# Side-chain choices in a minibinder for a bacterial antidote protein

The target is a bacterial addiction module antidote protein, or possibly one domain of it.

Target sequence: MNSGTSRPHDEAVVEMLKADPEFANEYLAVALEQADQPGGQQALLAALRHIAEAQGMSAVAERAGMPRESLYRALSPRGNPTLKTWLAVLNATGLHLSVVRPH

Starting design, a 78-residue minibinder: GRVEEFLREARREIKQFDDPEVRRILYIIIKILKRRLEREEREEEDEDGEEEAAEEAFLDFLDRLFRRLLKKFAEEQQ

The target's site spans helical residues from P8 to H50, along with loop residues D20 and Q37 to G39. The binder meets it with helices 2 and 3. All structures and outcomes here are model predictions, and none comes from an experiment. Each step alters the working design, the best binder so far, and is compared with it.

## Step 1

Problem: What do P20→E, K31→R and R36→F, all in binder helix 2, do to the starting design?

Solution: They are expected to reduce affinity greatly, and no reliable pose emerges. Phenylalanine cannot replace R36's salt bridges to target D20 and E26, a plausible cause, though the other substitutions may contribute.

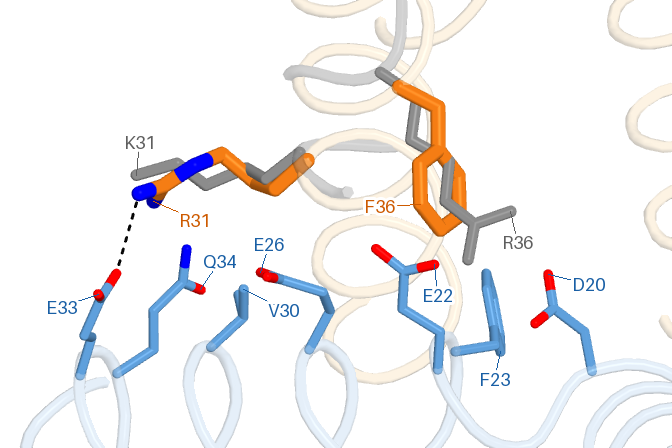
R36→F and K31→R near target D20, E26 and V30, with old side chains gray, new ones orange and target residues blue. Dashes in these pictures mark polar contacts in a single prediction; the description keeps to bonds found in a majority of the models.

## Step 2

Problem: How does the binder fare with R24→Q and I28→K in helix 2 and R68→H in helix 3?

Solution: It is far inferior by the score, with no dependable placement. I28 normally rests against target Y27, V30, A31 and Q34, where burying a charge is probably costly. R24's contacts around target Q34 are also at stake, whereas R68 has no steady partner.

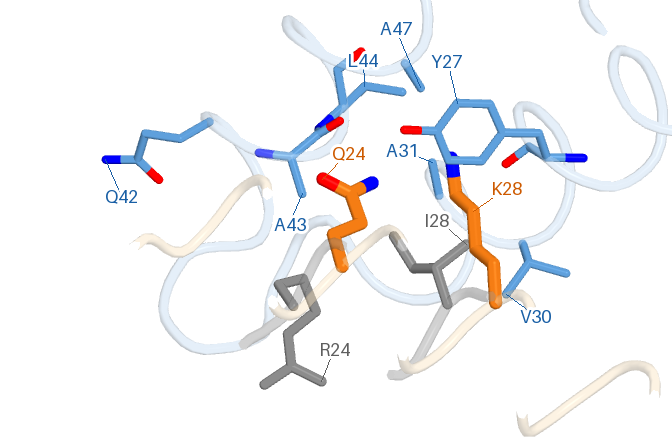
R24→Q and I28→K, overlaid on the earlier pose, near target Y27, V30, A31 and A43.

## Step 3

Problem: What follows from I28→W and R35→D in helix 2, with K72→V in helix 3?

Solution: The predicted effect is strongly negative, leaving the pose uncertain. Tryptophan may be too bulky for I28's place, and aspartate would face R35's salt-bridge partner, target E33, with a like charge.

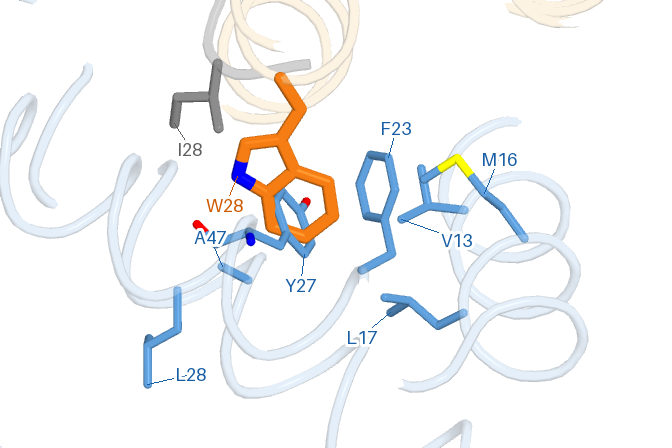
I28→W, overlaid on the earlier pose, near target M16, F23 and Y27.

## Step 4

Problem: Helix 2 receives E21→F, and helix 3 receives L69→F and E75→I. What is the result?

Solution: The set is predicted to be deleterious. F21 trades a salt bridge with target R7 for packing on A43 and A46, and F69 reaches target M16. However, binder F73 loses target V13, so the larger rings may disturb the fit.

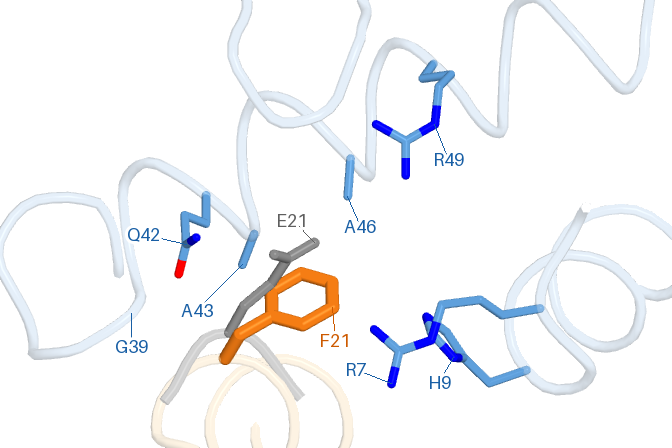
E21→F near target R7, Q42, A43 and A46.

## Step 5

Problem: What happens with V22→L in helix 2 and K72→V in helix 3?

Solution: The pair is expected to enhance affinity and joins the working design. L22 reaches target H9, with which the shorter valine makes no steady contact, while V72 keeps lysine's packing on target P8 and A12. This nonpolar coverage may outweigh lost contacts with target Q34 and V13.

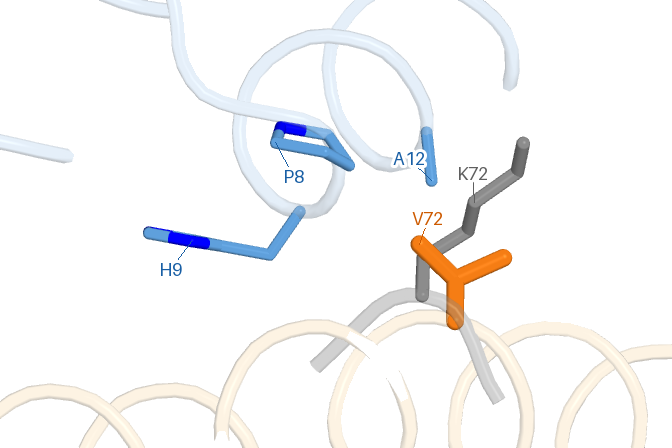
K72→V beside target P8, H9 and A12.

## Step 6

Problem: How do I32→V, L33→M and E44→A, all in helix 2, compare?

Solution: The variant is superior by the score and becomes the working design. V32 keeps target F23, E26 and V30 but releases Y27, which binder I29 picks up in place of F23. Flexible M33 settles against target F23, which leucine only grazes. This repacking may offset R36's lost salt bridge to target E26; A44 has no steady partner.

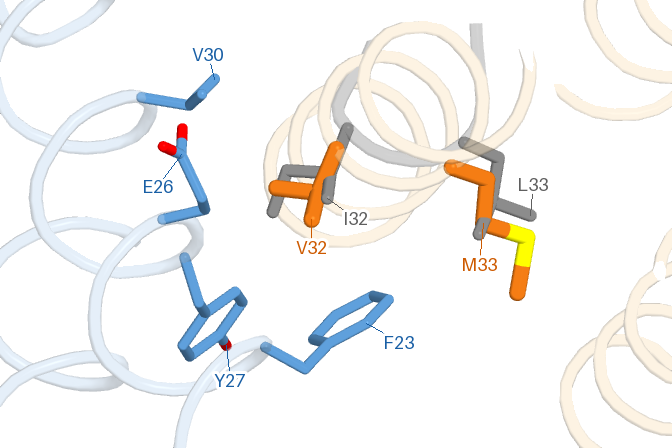
I32→V and L33→M near target F23, E26, Y27 and V30.

## Step 7

Problem: What is the effect of I28→K and I29→K, neighbors in helix 2?

Solution: They are predicted to be highly deleterious, and no trustworthy pose results. The isoleucines cover target M16, Y27, V30 and A31, a largely nonpolar surface unlikely to compensate lysines for losing their surrounding water.

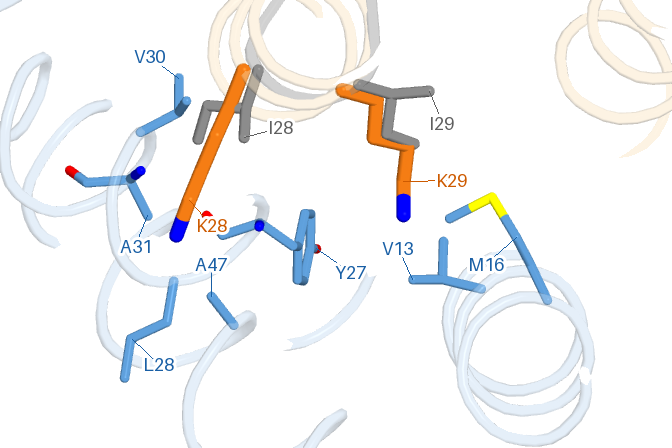
I28→K and I29→K, overlaid on the earlier pose, near target M16, Y27, V30 and A31.

## Step 8

Problem: What do P20→E and E21→L in helix 2, with F73→W in helix 3, produce?

Solution: The design is far inferior by the score. E20 packs on target P38 and G39, and L21 gains A43 but gives up the salt bridge to R7. W73 loses target V13, and binder I29 loses M16, suggesting a poorer nonpolar fit.

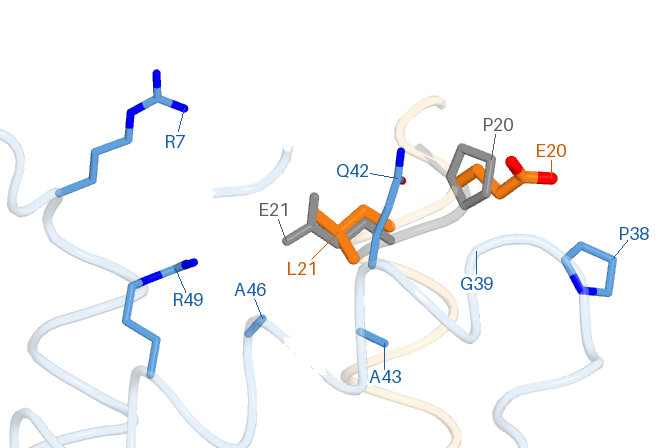
E21→L and P20→E near target R7, P38, G39, Q42 and A43.

## Step 9

Problem: How does I25→V in helix 2 combine with E76→M in helix 3?

Solution: The predicted effect is strongly negative. V25 still touches target A43, while M76 keeps glutamate's packing but cannot reproduce its hydrogen bonds to target H9. Binder I29 and F73 lose target Y27 and V13, respectively, which may matter more than a new salt bridge from E21 to target R49.

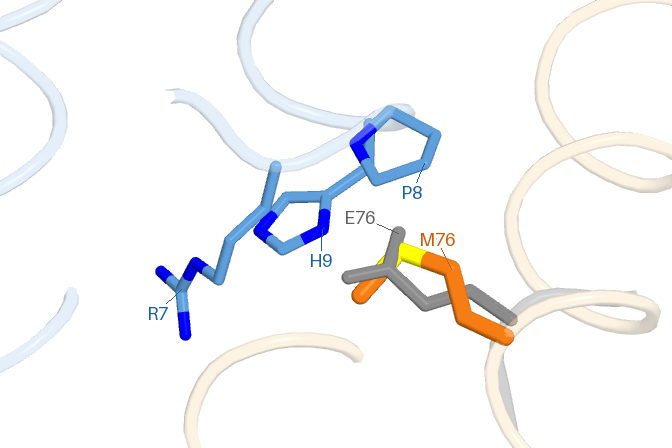
E76→M beside target R7, P8 and H9.

## Step 10

Problem: What comes of R24→Q and Y27→F in binder helix 2?

Solution: The pair is predicted to be neutral and is not adopted. Q24 touches less of the target loop than arginine but preserves the hydrogen bond to target Q34. Binder residue 27 loses only a glancing contact. Glutamine's tolerance here points toward I28→K as the likelier problem in step 2.

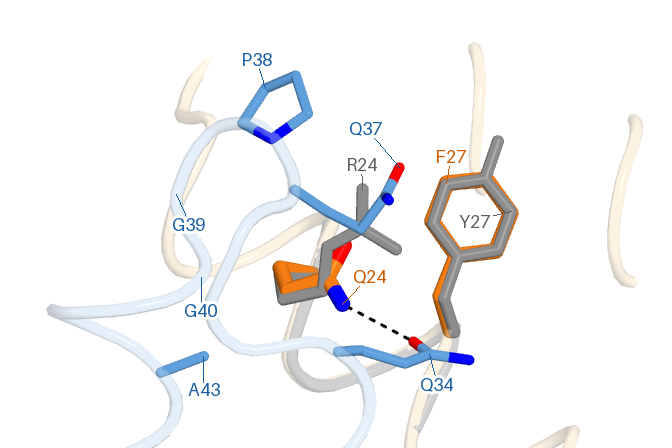
R24→Q and Y27→F near target Q34, G39 and A43.

## Step 11

Problem: What is the outcome of E21→V and K31→E in helix 2, with E76→A in helix 3?

Solution: The trio is expected to enhance affinity and enters the working design. V21, E31 and A76 retain packing on target Q42, V30 and H9, respectively. The salt bridge to target R7 and hydrogen bonds to H9 disappear, so those appear dispensable. The contacts do not explain the gain.

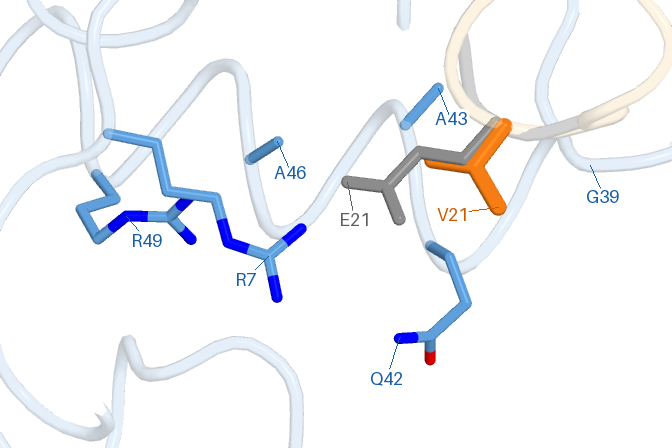
E21→V near target R7, Q42 and A43.

## Step 12

Problem: How do R24→L and E31→R in helix 2, plus A76→F in helix 3, perform?

Solution: They are predicted to be strongly deleterious. R31 gains a salt bridge to target E33, and F76 reaches target R7. Yet L24 cannot hydrogen-bond to target Q34 or the P38 backbone, a loss that may outweigh those additions.

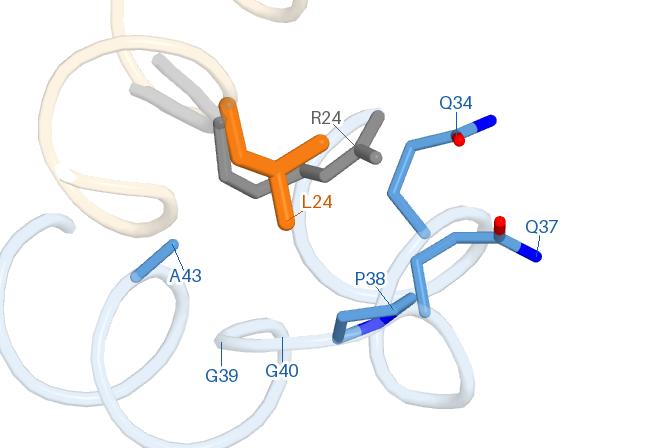
R24→L near target Q34, Q37, P38 and A43.

## Step 13

Problem: What do D48→G in a binder loop and A53→E and E55→Y in helix 3 change?

Solution: The score is essentially unchanged, and the working design stands. None of these positions steadily touches the target before or after, which probably explains the tolerance.

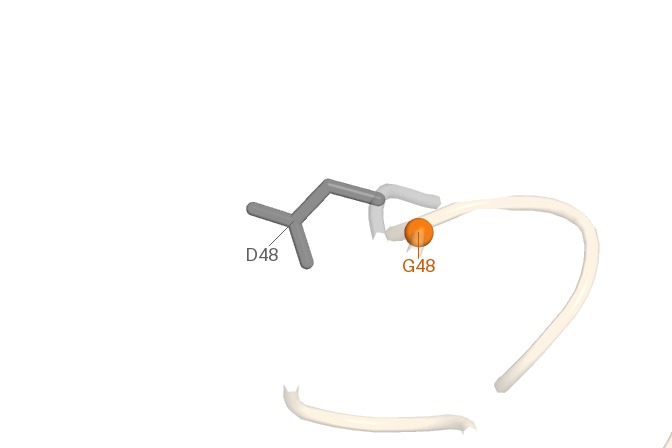
D48→G, with no target residue close enough to draw.

## Step 14

Problem: What results from E31→V and R39→N in helix 2, with F73→S in helix 3?

Solution: They are expected to reduce affinity sharply. V31 still meets target V30, but N39 forfeits arginine's salt bridge to target E26. Small, polar S73 merely brushes target H9, where phenylalanine covers H9 and V13. Either loss could be responsible.

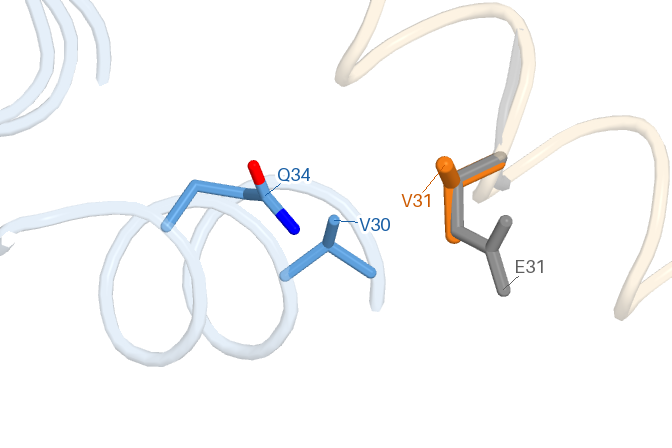
E31→V near target V30 and Q34.

## Step 15

Problem: How does the binder respond to R24→I in helix 2 and L69→Q in helix 3?

Solution: It is far inferior by the score. I24 touches target Q37 and A43 but loses arginine's hydrogen bonds, and polar Q69 gives up leucine's packing on target A12. Binder I29, F73 and A76 also shed contacts, suggesting a wider loosening.

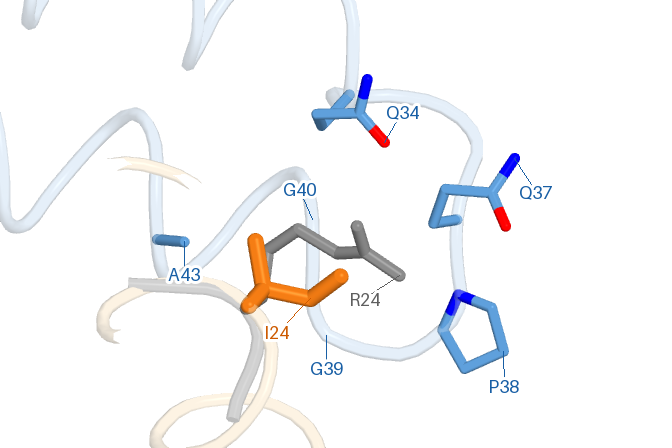
R24→I near target Q34, Q37, P38 and A43.

## Step 16

Problem: What follows from I28→F, V32→Q and R39→D in helix 2?

Solution: The predicted effect is strongly negative, with no credible pose. F28 may crowd target Y27, V30 and A31, while Q32 brings an amide to valine's place beside target F23. D39 could repel target E26, arginine's former partner. These causes cannot be separated.

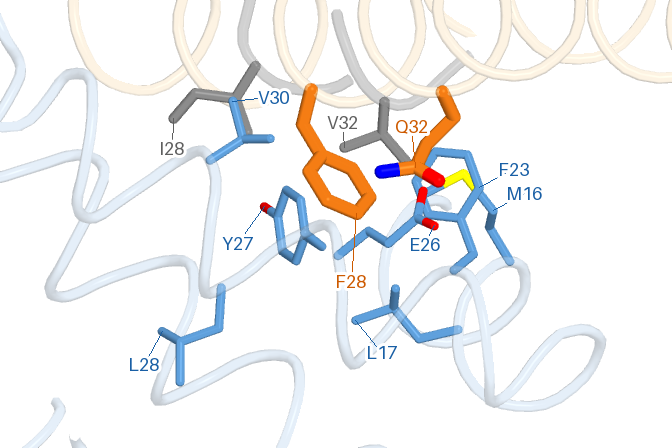
I28→F and V32→Q, overlaid on the earlier pose, near target F23, E26, Y27 and V30.

## Step 17

Problem: What is the effect of E43→R in helix 2 and Q77→D in helix 3?

Solution: They are predicted to be neutral and are left out. Both alter charge, but neither position has a steady target partner with either side chain.

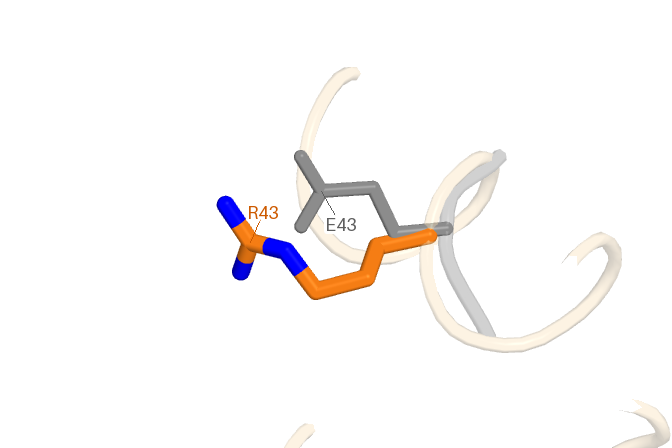
E43→R, with no target residue near enough to show.

## What this target wants from a binder

The best design, from step 11, carries E21→V, V22→L, K31→E, I32→V, L33→M, E44→A, K72→V and E76→A. It is far superior to the start by the score, with a confidently modelled interface.

Final sequence: GRVEEFLREARREIKQFDDPVLRRILYIIIEVMKRRLEREEREAEDEDGEEEAAEEAFLDFLDRLFRRLLKVFAEAQQ

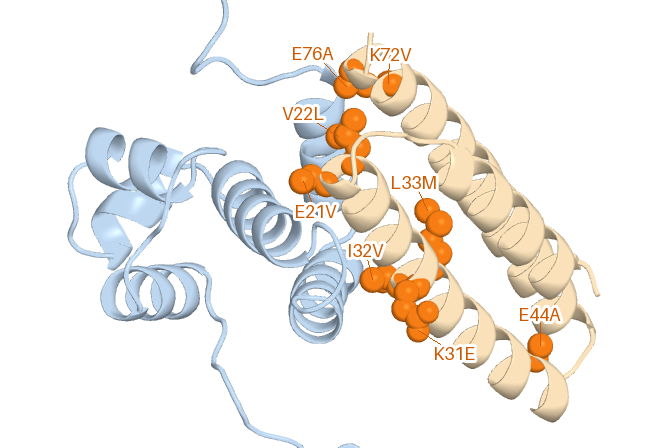
The final complex, with the target pale blue, the binder pale orange and side chains that differ from the start as orange spheres.

Since substitutions always come in groups, single-position preferences are inferences. The predictions favor a nonpolar core on binder helix 2: I28, I29, V32 and M33 over target M16, F23, Y27, V30 and A31, with I25 against A43. On helix 3, they favor L65, L69, V72 and F73 along target P8, H9, A12, V13 and M16. Binder L22 adds packing on target H9, and compact V21 and A76 suffice at the edges.

Around this core, the predictions favor a hydrogen-bonding residue at binder position 24, arginine or glutamine, for target Q34. They also favor keeping binder R35, R36 and R39 opposite target E33, D20 and E26, respectively.

They disfavor lysine or aromatic rings at binder position 28, polar replacements at 29, 32, 69 and 73, larger rings at 69 and 73, nonpolar residues at 24, and acids facing the target's acids.